An antibody Fv against a DUF2442 domain protein

The binder covered a mixed surface on a DUF2442 domain-containing protein from Cytophagales. It took in the amino terminus, a loop presenting an exposed phenylalanine beside acidic side chains, and a hydrophobic patch formed by helices and a short strand. Nothing here was measured; every structure and outcome is a computed prediction.

Target sequence: MHAIIDIIHIEPFKLTLKFESGEIRNVDLQKKLIEWGENPKSKFADLKEPKNFLKVKIDPEFQSLVWDNGIDLCPDFLFELGI

Starting Fv: VH: EVQLQQSGAELVRAGSSVKMSCKASGYTFTDYVMNWVKQRPGQGLEWIGYISPKSGRIKYNEKFKGKTTLTVDKSSSTAYMQLRSLTSEDSAVYFCARAKNKRHPLDLDYWGQGTTLTVSS VL: DISMTQGTSSLSARLGDRVTISCRASQDIGLMVNWYQQKPDGTVSLLIYYANRLQSGVPSRFSGSGSGTDYSLTISTLEQEDIATYFCQQVVFAPTTFGGGTKLEIK

Backbone model:
Amino acid sequence: MHAIIDIIHIEPFKLTLKFESGEIRNVDLQKKLIEWGENPKSKFADLKEPKNFLKVKIDPEFQSLVWDNGIDLCPDFLFELGI
Amino acid sequence: EVQLQQSGAELVRAGSSVKMSCKASGYTFTDYVMNWVKQRPGQGLEWIGYISPKSGRIKYNEKFKGKTTLTVDKSSSTAYMQLRSLTSEDSAVYFCARAKNKRHPLDLDYWGQGTTLTVSS
Amino acid sequence: DISMTQGTSSLSARLGDRVTISCRASQDIGLMVNWYQQKPDGTVSLLIYYANRLQSGVPSRFSGSGSGTDYSLTISTLEQEDIATYFCQQVVFAPTTFGGGTKLEIK
Repeated sequence: MHAIIDIIHIEPFKLTLKFESGEIRNVDLQKKLIEWGENPKSKFADLKEPKNFLKVKIDPEFQSLVWDNGIDLCPDFLFELGI
Repeated sequence: EVQLQQSGAELVRAGSSVKMSCKASGYTFTDYVMNWVKQRPGQGLEWIGYISPKSGRIKYNEKFKGKTTLTVDKSSSTAYMQLRSLTSEDSAVYFCARAKNKRHPLDLDYWGQGTTLTVSS
Repeated sequence: DISMTQGTSSLSARLGDRVTISCRASQDIGLMVNWYQQKPDGTVSLLIYYANRLQSGVPSRFSGSGSGTDYSLTISTLEQEDIATYFCQQVVFAPTTFGGGTKLEIK
């Protein structure tokens, strides 16, 4: 079970994440946002706008990634996606 | 040793409200998110939402927003779900289910026995 | 929303058979799949989390596999107590969603 403790770097649409284990992973969400945001009514479509993507925060309770529009991404998914 | 004891079956009239309970034991209630799941024959399992007893944070499935209200009573380690404006579509078994870990609210490791709701006209 | 499809709603097998139940996600979910067993009395249990991790107390005859959009639950040697309905669940995005279930019967 992974937990995110720091966002070291962010750019559209990439993140460098530090996990509680001490591991650092580079996560590229561009392909996923294209797929998930294909429906323009999807909340993921909003994240394809760079200014919206950049407003990500670490959820202090779940230690996941959360955006202002309520999208919340699982740390284990982000860890597995990262390199 | 983890147990979720749900309140008994309900038979209620269409248009009314119902509030069902889920009493937790065997763990620190405030450390784990509580989920609610609906099961109707032929529709499988539908996630309703969760509530964090620690923060009071609530997340609803949009389908159930406006239909449901989730609350907790920390002093009795009890989660509640209220359903309002009942119709026959609300007839189902409702489960409470605990999140498996403190950091991911959707992995449901312990489930209550279910509360059967029957809505009559 | 991510839909989860269990293409087989009912499956019959004999005691001792190897049984595989399939689940397909509408998009890549990165191993973020859980499997649940619902016994005929309605009791629900977590079997497998994150595609292939066995929940504590679950018999080792249960295993999970898959990647991308395609996942499966395998019972290596079917026992009488395994009569149940099996559900997959994606846990990547709210709303979390379940497959329609696969009812497993002994023939």

Heavy and light chain residues carry the prefixes H: and L:, while target residues have none, and numbering runs sequentially along each chain. At the start, the heavy chain surrounded Phe62 and made polar contacts with Asp59 and Glu61. The light chain lay across Trp36, Phe44, Leu73 and Phe77, and both chains touched Met1. Each trial was built on, and compared with, the best design so far, called the working design.

The first trial, H:S52N/L:F93L, came out behind the starting design in the prediction. Asparagine preserved the serine's hydrogen bond to Glu61. In CDR-L3, L:Phe93 had rested on both Phe44 and Leu73, whereas leucine reached only Phe44. Thinner hydrophobic packing was a plausible cost, although the two changes were not separated.

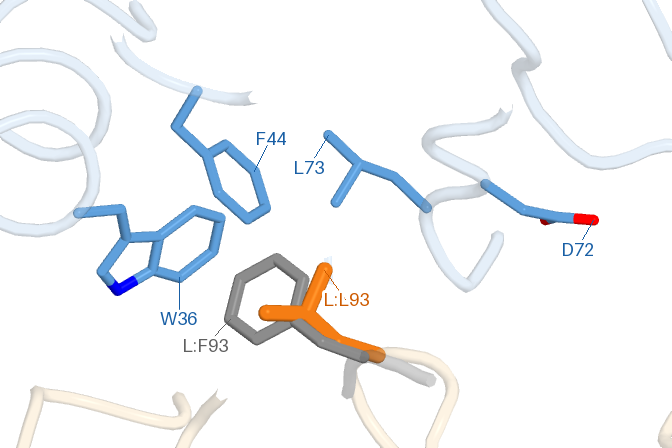
L:F93L beside Trp36, Phe44 and Leu73, with the old side chain gray, the new one orange and target residues blue. In every panel, a dashed line is a polar contact in that particular model; the description keeps to bonds found in a majority of the models.

L:F93D, made alone, scored below the working design. Aspartate exchanged the ring's packing for a salt bridge with Lys43, and the pose shifted. Across the interface, H:Arg103 lost its bonds to Glu20 and Gln63, while H:Lys102 picked up Glu20. An exposed ion pair was apparently a poor substitute for covering the hydrophobic patch.

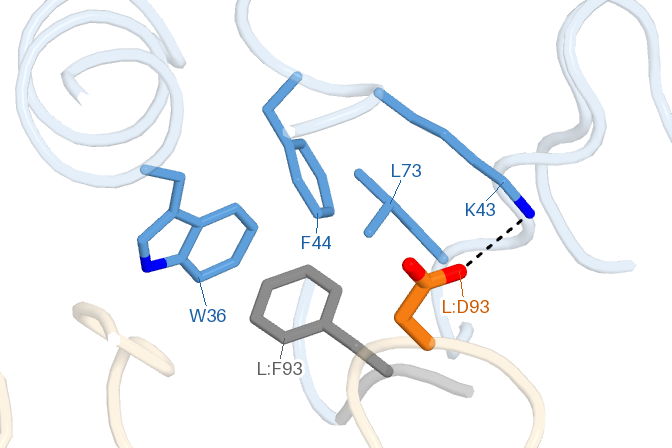
L:F93D with the target's Trp36, Lys43, Phe44 and Leu73.

With H:R57S/L:Y49N, the prediction put the design behind. H:Arg57 in CDR-H2 had formed a salt bridge with Asp59, but the short, neutral serine only grazed Glu61. The framework residue L:Tyr49 had leaned on Met1, which asparagine failed to hold, and CDR-H3 lost contacts there too. Either change could have been responsible.

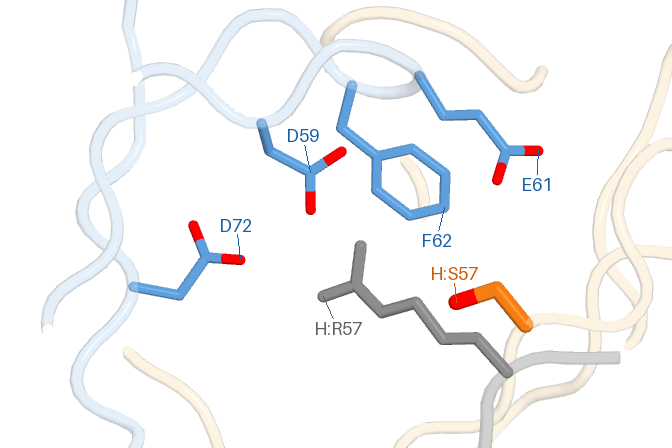
H:R57S near Asp59, Glu61 and Phe62.

H:R57W/H:H104T also scored below the working design. Tryptophan gave up the Asp59 salt bridge and found no lasting partner. In CDR-H3, threonine lost the histidine's packing against Cys74 and merely brushed Met1 and Asp76. A new salt bridge from H:Glu62 to Lys43 did not appear to compensate.

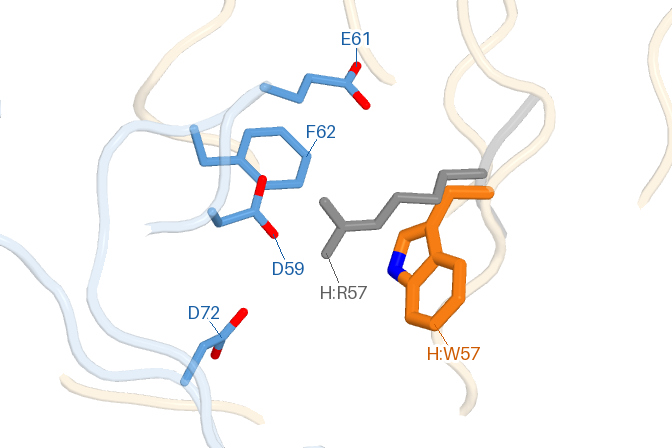
H:R57W alongside Asp59, Glu61 and Phe62.

The single change H:R103G scored about level and was not kept. The arginine had looked important, packing against Ala3 and Phe62, pairing with Glu20 and hydrogen bonding to Gln63. Glycine made only glancing contacts, and some packing on Met1 disappeared elsewhere. The arginine's interactions may have done little more than repay the cost of ordering and desolvating a long, charged side chain.

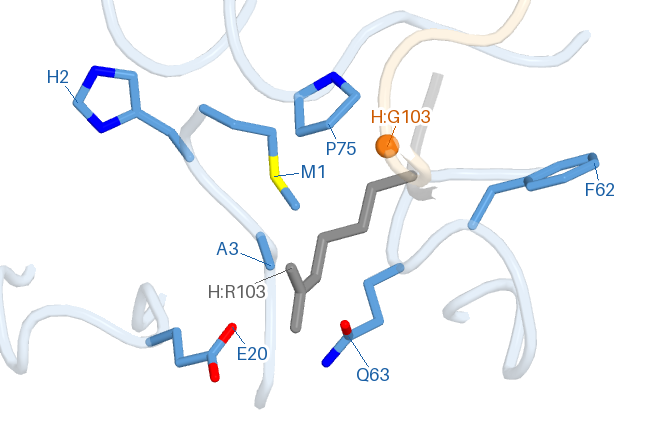
H:R103G among Ala3, Glu20, Phe62, Gln63 and Pro75.

H:Y50M/L:F93V came out behind in the prediction. Methionine lay against Phe62 as the tyrosine had, while valine kept Phe44 and Leu73 and added Trp36. H:Lys59 even gained a salt bridge with Asp72, though H:Lys100 and L:Tyr50 left Met1. These contacts offered no clear explanation, beyond the possibility that two aromatic rings had packed better than their replacements.

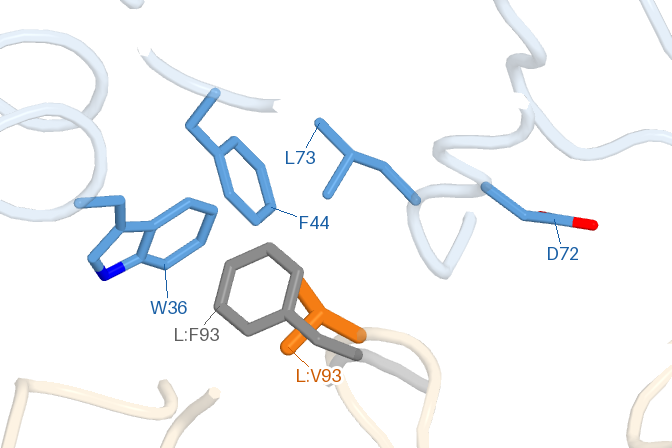
L:F93V facing Trp36, Phe44 and Leu73.

Reversing a charge with H:R57E gave a design that scored below the working one. Where arginine had paired with Asp59, glutamate placed a negative charge close to both Asp59 and Glu61. As a lone change, it was the clearest evidence that this acidic stretch preferred a cation opposite it.

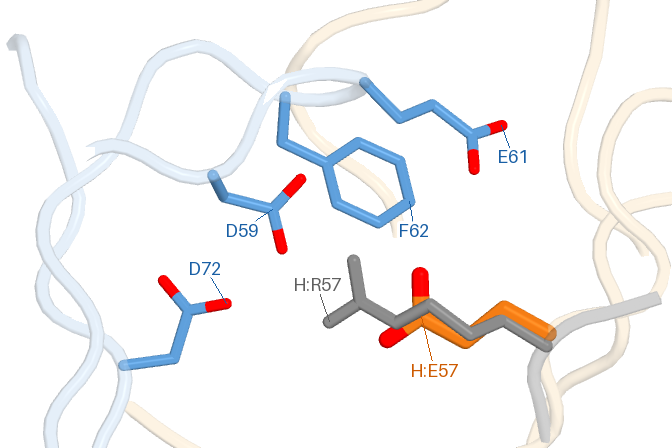
H:R57E next to Asp59 and Glu61.

H:K102M/L:Y50I left the prediction essentially unchanged and was set aside. Methionine settled against Glu61 and Phe62, which the lysine had scarcely reached. In CDR-L2, isoleucine lost the tyrosine's hydrogen bond to Asp76 and most of its packing on Met1 and Asp76. A gain and a loss may have cancelled, or neither mattered much.

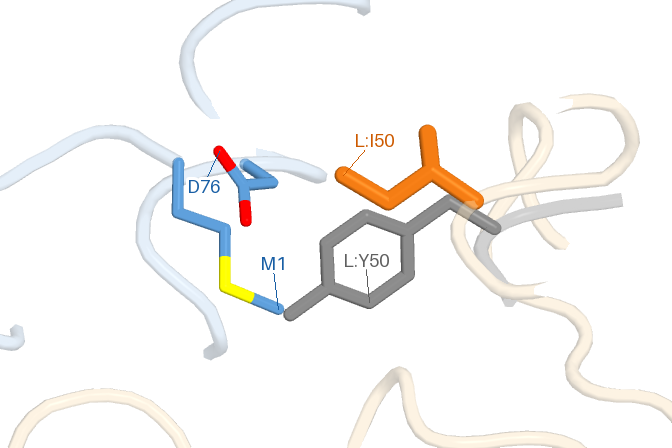
L:Y50I with Met1 and Asp76.

H:R103P came out ahead in the prediction and became the working design. Proline dropped the arginine's bonds to Glu20 and Gln63 and packed against Ala3, Gln63 and Pro75, while neighboring H:His104 gained a hydrogen bond to Asp72. Since glycine had made no difference, removing arginine was not the whole explanation. Proline probably added a compact nonpolar surface and restrained the loop in a useful shape.

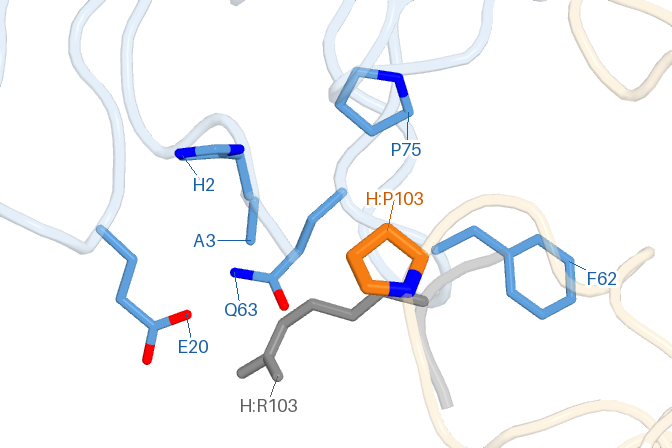
H:R103P among Ala3, Glu20, Gln63 and Pro75.

L:Y49I/L:F93N scored below this new working design. L:Phe93 by now touched Trp36 as well as Phe44 and Leu73, and asparagine retained only Phe44. Isoleucine made just a faint contact with Met1, and L:Gln27 lost its hydrogen bond to Trp36. A small polar group again seemed ill suited to the patch, though the lost tyrosine may have contributed.

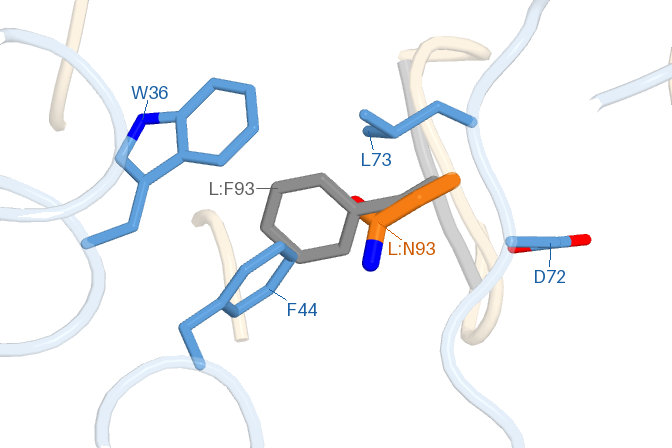
L:F93N opposite Trp36, Phe44 and Leu73.

H:R57K/L:Q27W came out far ahead in the prediction, and both changes were carried forward. Lysine preserved what the arginine was doing at this stage, pairing with Asp59 and Glu61 and packing on Phe62. In CDR-L1, tryptophan replaced the glutamine's hydrogen bond and packing at Trp36 with a broad ring against Glu35 and Trp36. L:Tyr50 also moved its hydrogen bond from Asp76 to Glu80. Extra buried surface at the helix was an attractive explanation, but neither change was tested alone.

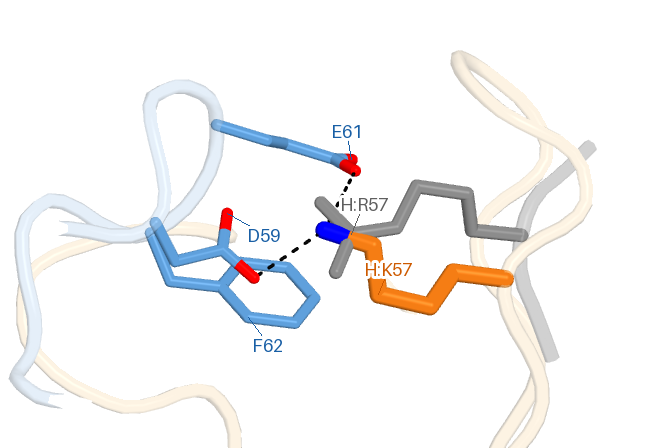
H:R57K with Asp59, Glu61 and Phe62.

H:K59H/L:F93Y scored far below the working design. H:Lys59 had been bonding to the Gly70 backbone and pairing with Asp72; histidine, shorter and mostly neutral, did neither. H:Lys57 lost its bridge to Glu61 as well. Tyrosine kept all three of the phenylalanine's partners, so the visible damage lay mainly in CDR-H2, although a penalty for burying the hydroxyl could not be excluded.

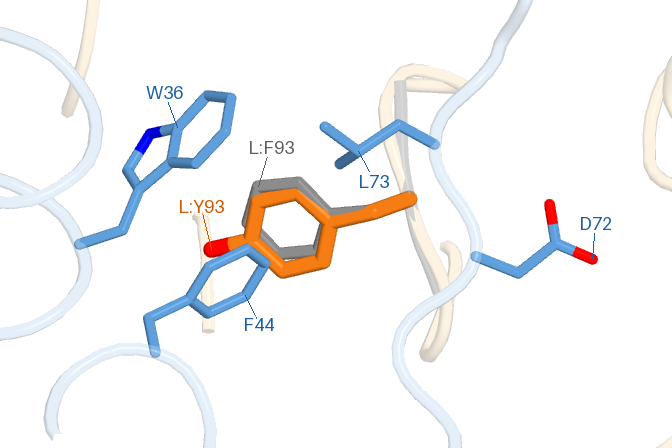
L:F93Y against Trp36, Phe44 and Leu73.

The prediction for H:V33I/L:Y50M was about even, so the working design stood. Isoleucine in CDR-H1 packed on Phe62 just as valine had. Methionine kept only Asp76, surrendering the tyrosine's contacts with Met1, His2 and Glu80, while H:Lys102 took over the Glu61 salt bridge from H:Lys57. For a second time, L:Tyr50 seemed less important than its contacts suggested.

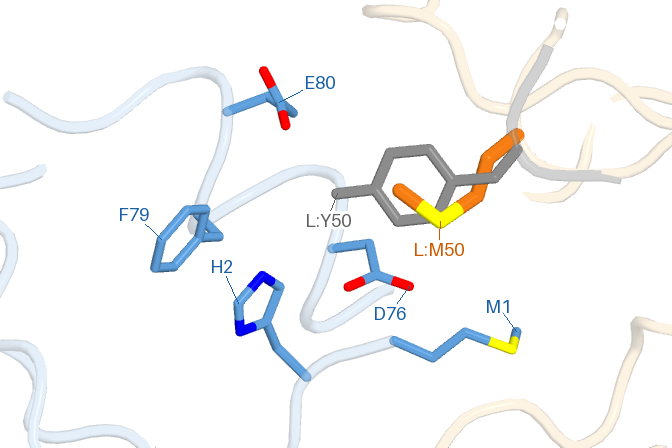
L:Y50M near Met1, His2, Asp76 and Glu80.

H:N101Y/L:M32I likewise scored about the same and was not adopted. Tyrosine reached Glu61 and Phe62 from a CDR-H3 position that had lacked a stable contact. Isoleucine in CDR-L1 held Asp76 and Phe77 but lost the methionine's reach to Cys74, and H:Pro103 came away from Ala3. Packing seemed to have been redistributed with little net benefit.

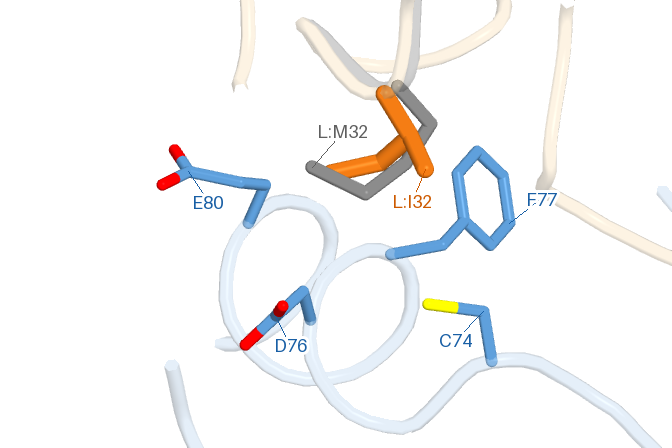
L:M32I beside Cys74, Asp76 and Phe77.

H:H104Y/L:F93W scored above the working design and replaced it. Tyrosine kept the histidine's hydrogen bond to Asp72 and its packing on Cys74 and Pro75, and extended over Ser64, Asp72 and Leu73. Tryptophan met Trp36, Phe44 and Leu73 as phenylalanine had, but with a larger ring. Both plausibly filled the space around Leu73 more completely, and the credit could not be divided.

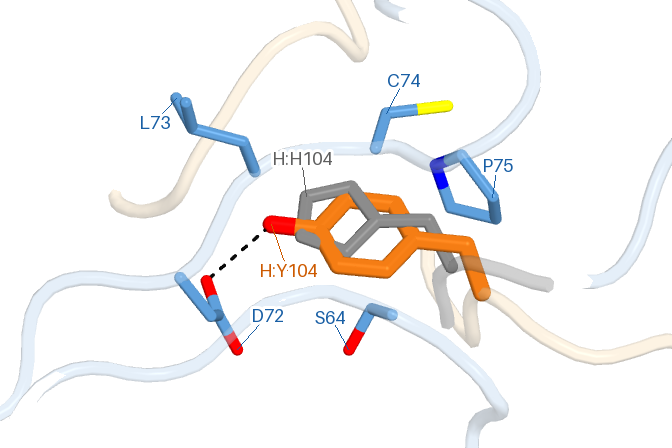
H:H104Y with Ser64, Asp72, Leu73, Cys74 and Pro75.

L:D28S/L:Y50Q came out behind in the prediction. Serine lost the aspartate's salt bridge with Lys32. Glutamine hydrogen bonded to Asp76 but gave up the tyrosine's packing and its bond to Glu80, and L:Leu31 also left Glu80. Earlier designs had tolerated losing L:Tyr50, which cast suspicion on the salt bridge, though those replacements had been nonpolar and glutamine might have carried its own cost.

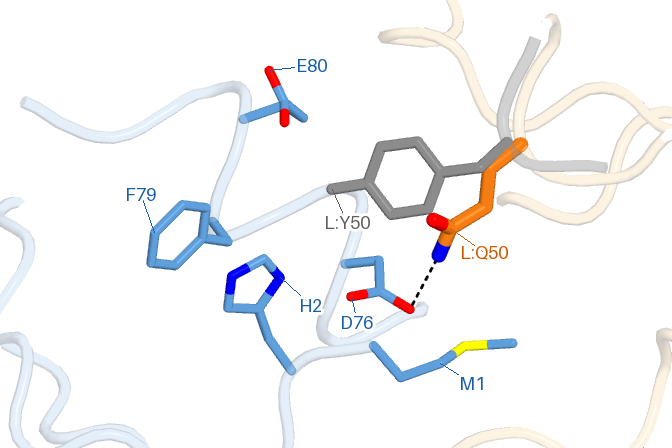
L:Y50Q near Met1, Asp76 and Glu80.

With L:V92T/L:W93L, the design scored far below the working one. Threonine stayed against Phe77, but the main-chain hydrogen bond between L:Val92 and Cys74 was gone. Leucine touched Trp36 and Phe44 and, as in the first trial, missed Leu73. Together the changes appeared to loosen both the backbone anchor and the hydrophobic packing of CDR-L3.

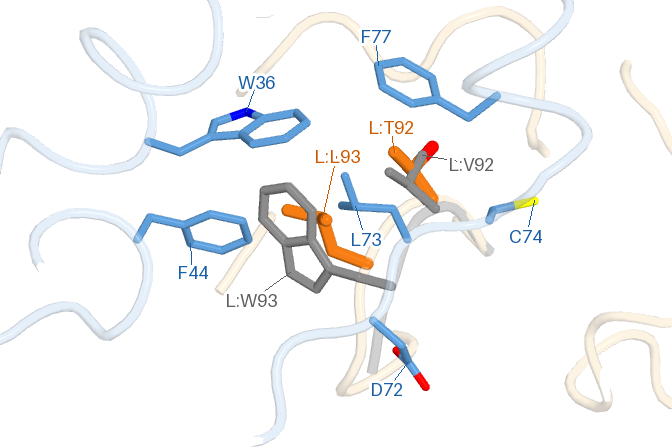
L:V92T/L:W93L with Trp36, Phe44, Leu73, Cys74 and Phe77.

H:V33M/L:V92F fell far behind in the prediction. The valines had sat against Phe62 and Phe77, respectively, with L:Val92 also bonding to the Cys74 backbone. The variant could not be placed on the target with confidence, so its contacts could not be interpreted. Crowding by one or both larger side chains was a reasonable guess, but no more.

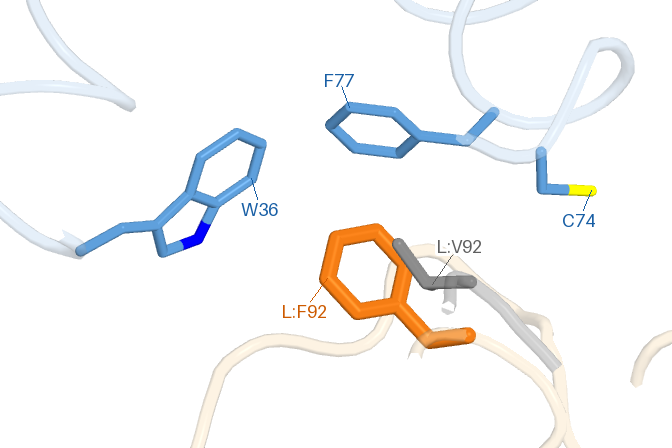
L:V92F with Trp36, Cys74 and Phe77.

The best design overall carried H:R57K/H:R103P/H:H104Y/L:Q27W/L:F93W. It came out far ahead of the start in the prediction, with a confidently modelled interface.

Final Fv: VH: EVQLQQSGAELVRAGSSVKMSCKASGYTFTDYVMNWVKQRPGQGLEWIGYISPKSGKIKYNEKFKGKTTLTVDKSSSTAYMQLRSLTSEDSAVYFCARAKNKPYPLDLDYWGQGTTLTVSS VL: DISMTQGTSSLSARLGDRVTISCRASWDIGLMVNWYQQKPDGTVSLLIYYANRLQSGVPSRFSGSGSGTDYSLTISTLEQEDIATYFCQQVVWAPTTFGGGTKLEIK

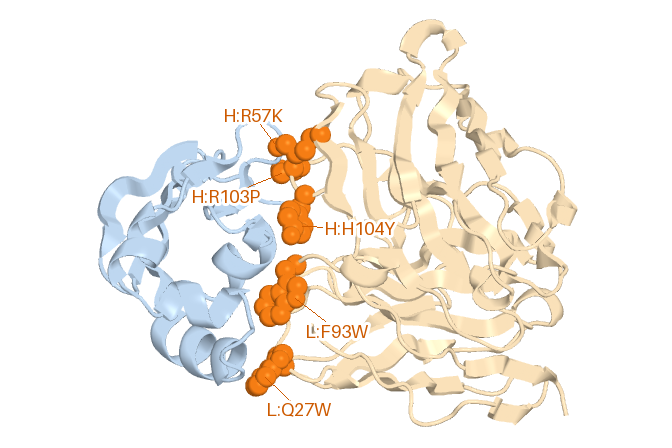
The final complex, with the target pale blue, the binder pale orange and side chains that differ from the start shown as orange spheres.

Taken together, the predictions favored broad aromatic cover of the target's hydrophobic surface. The best design placed L:Trp93 over Trp36, Phe44 and Leu73, L:Trp27 against Glu35 and Trp36, and H:Tyr104 along Asp72 to Pro75, although each arrived with a second change. Proline at H:103 was the one gain isolated by itself. Phe62 stayed enclosed by H:Val33, H:Tyr50 and H:Pro105, while the small, nonpolar L:Val92 lay against Phe77 with its backbone bonded to Cys74.

Around this packing, the predictions favored a cation at H:57 facing Asp59 and Glu61, and supported keeping H:Lys59 near Gly70 and Asp72 and L:Asp28 opposite Lys32. H:Ser52 and H:Ser55 supplied hydrogen bonds to Glu61. There appeared to be more latitude at L:50, H:101 and H:102. The things to avoid, on this computed evidence, were an acidic or neutral residue at H:57, a smaller or charged one at L:93, and enlarging H:33 and L:92 together.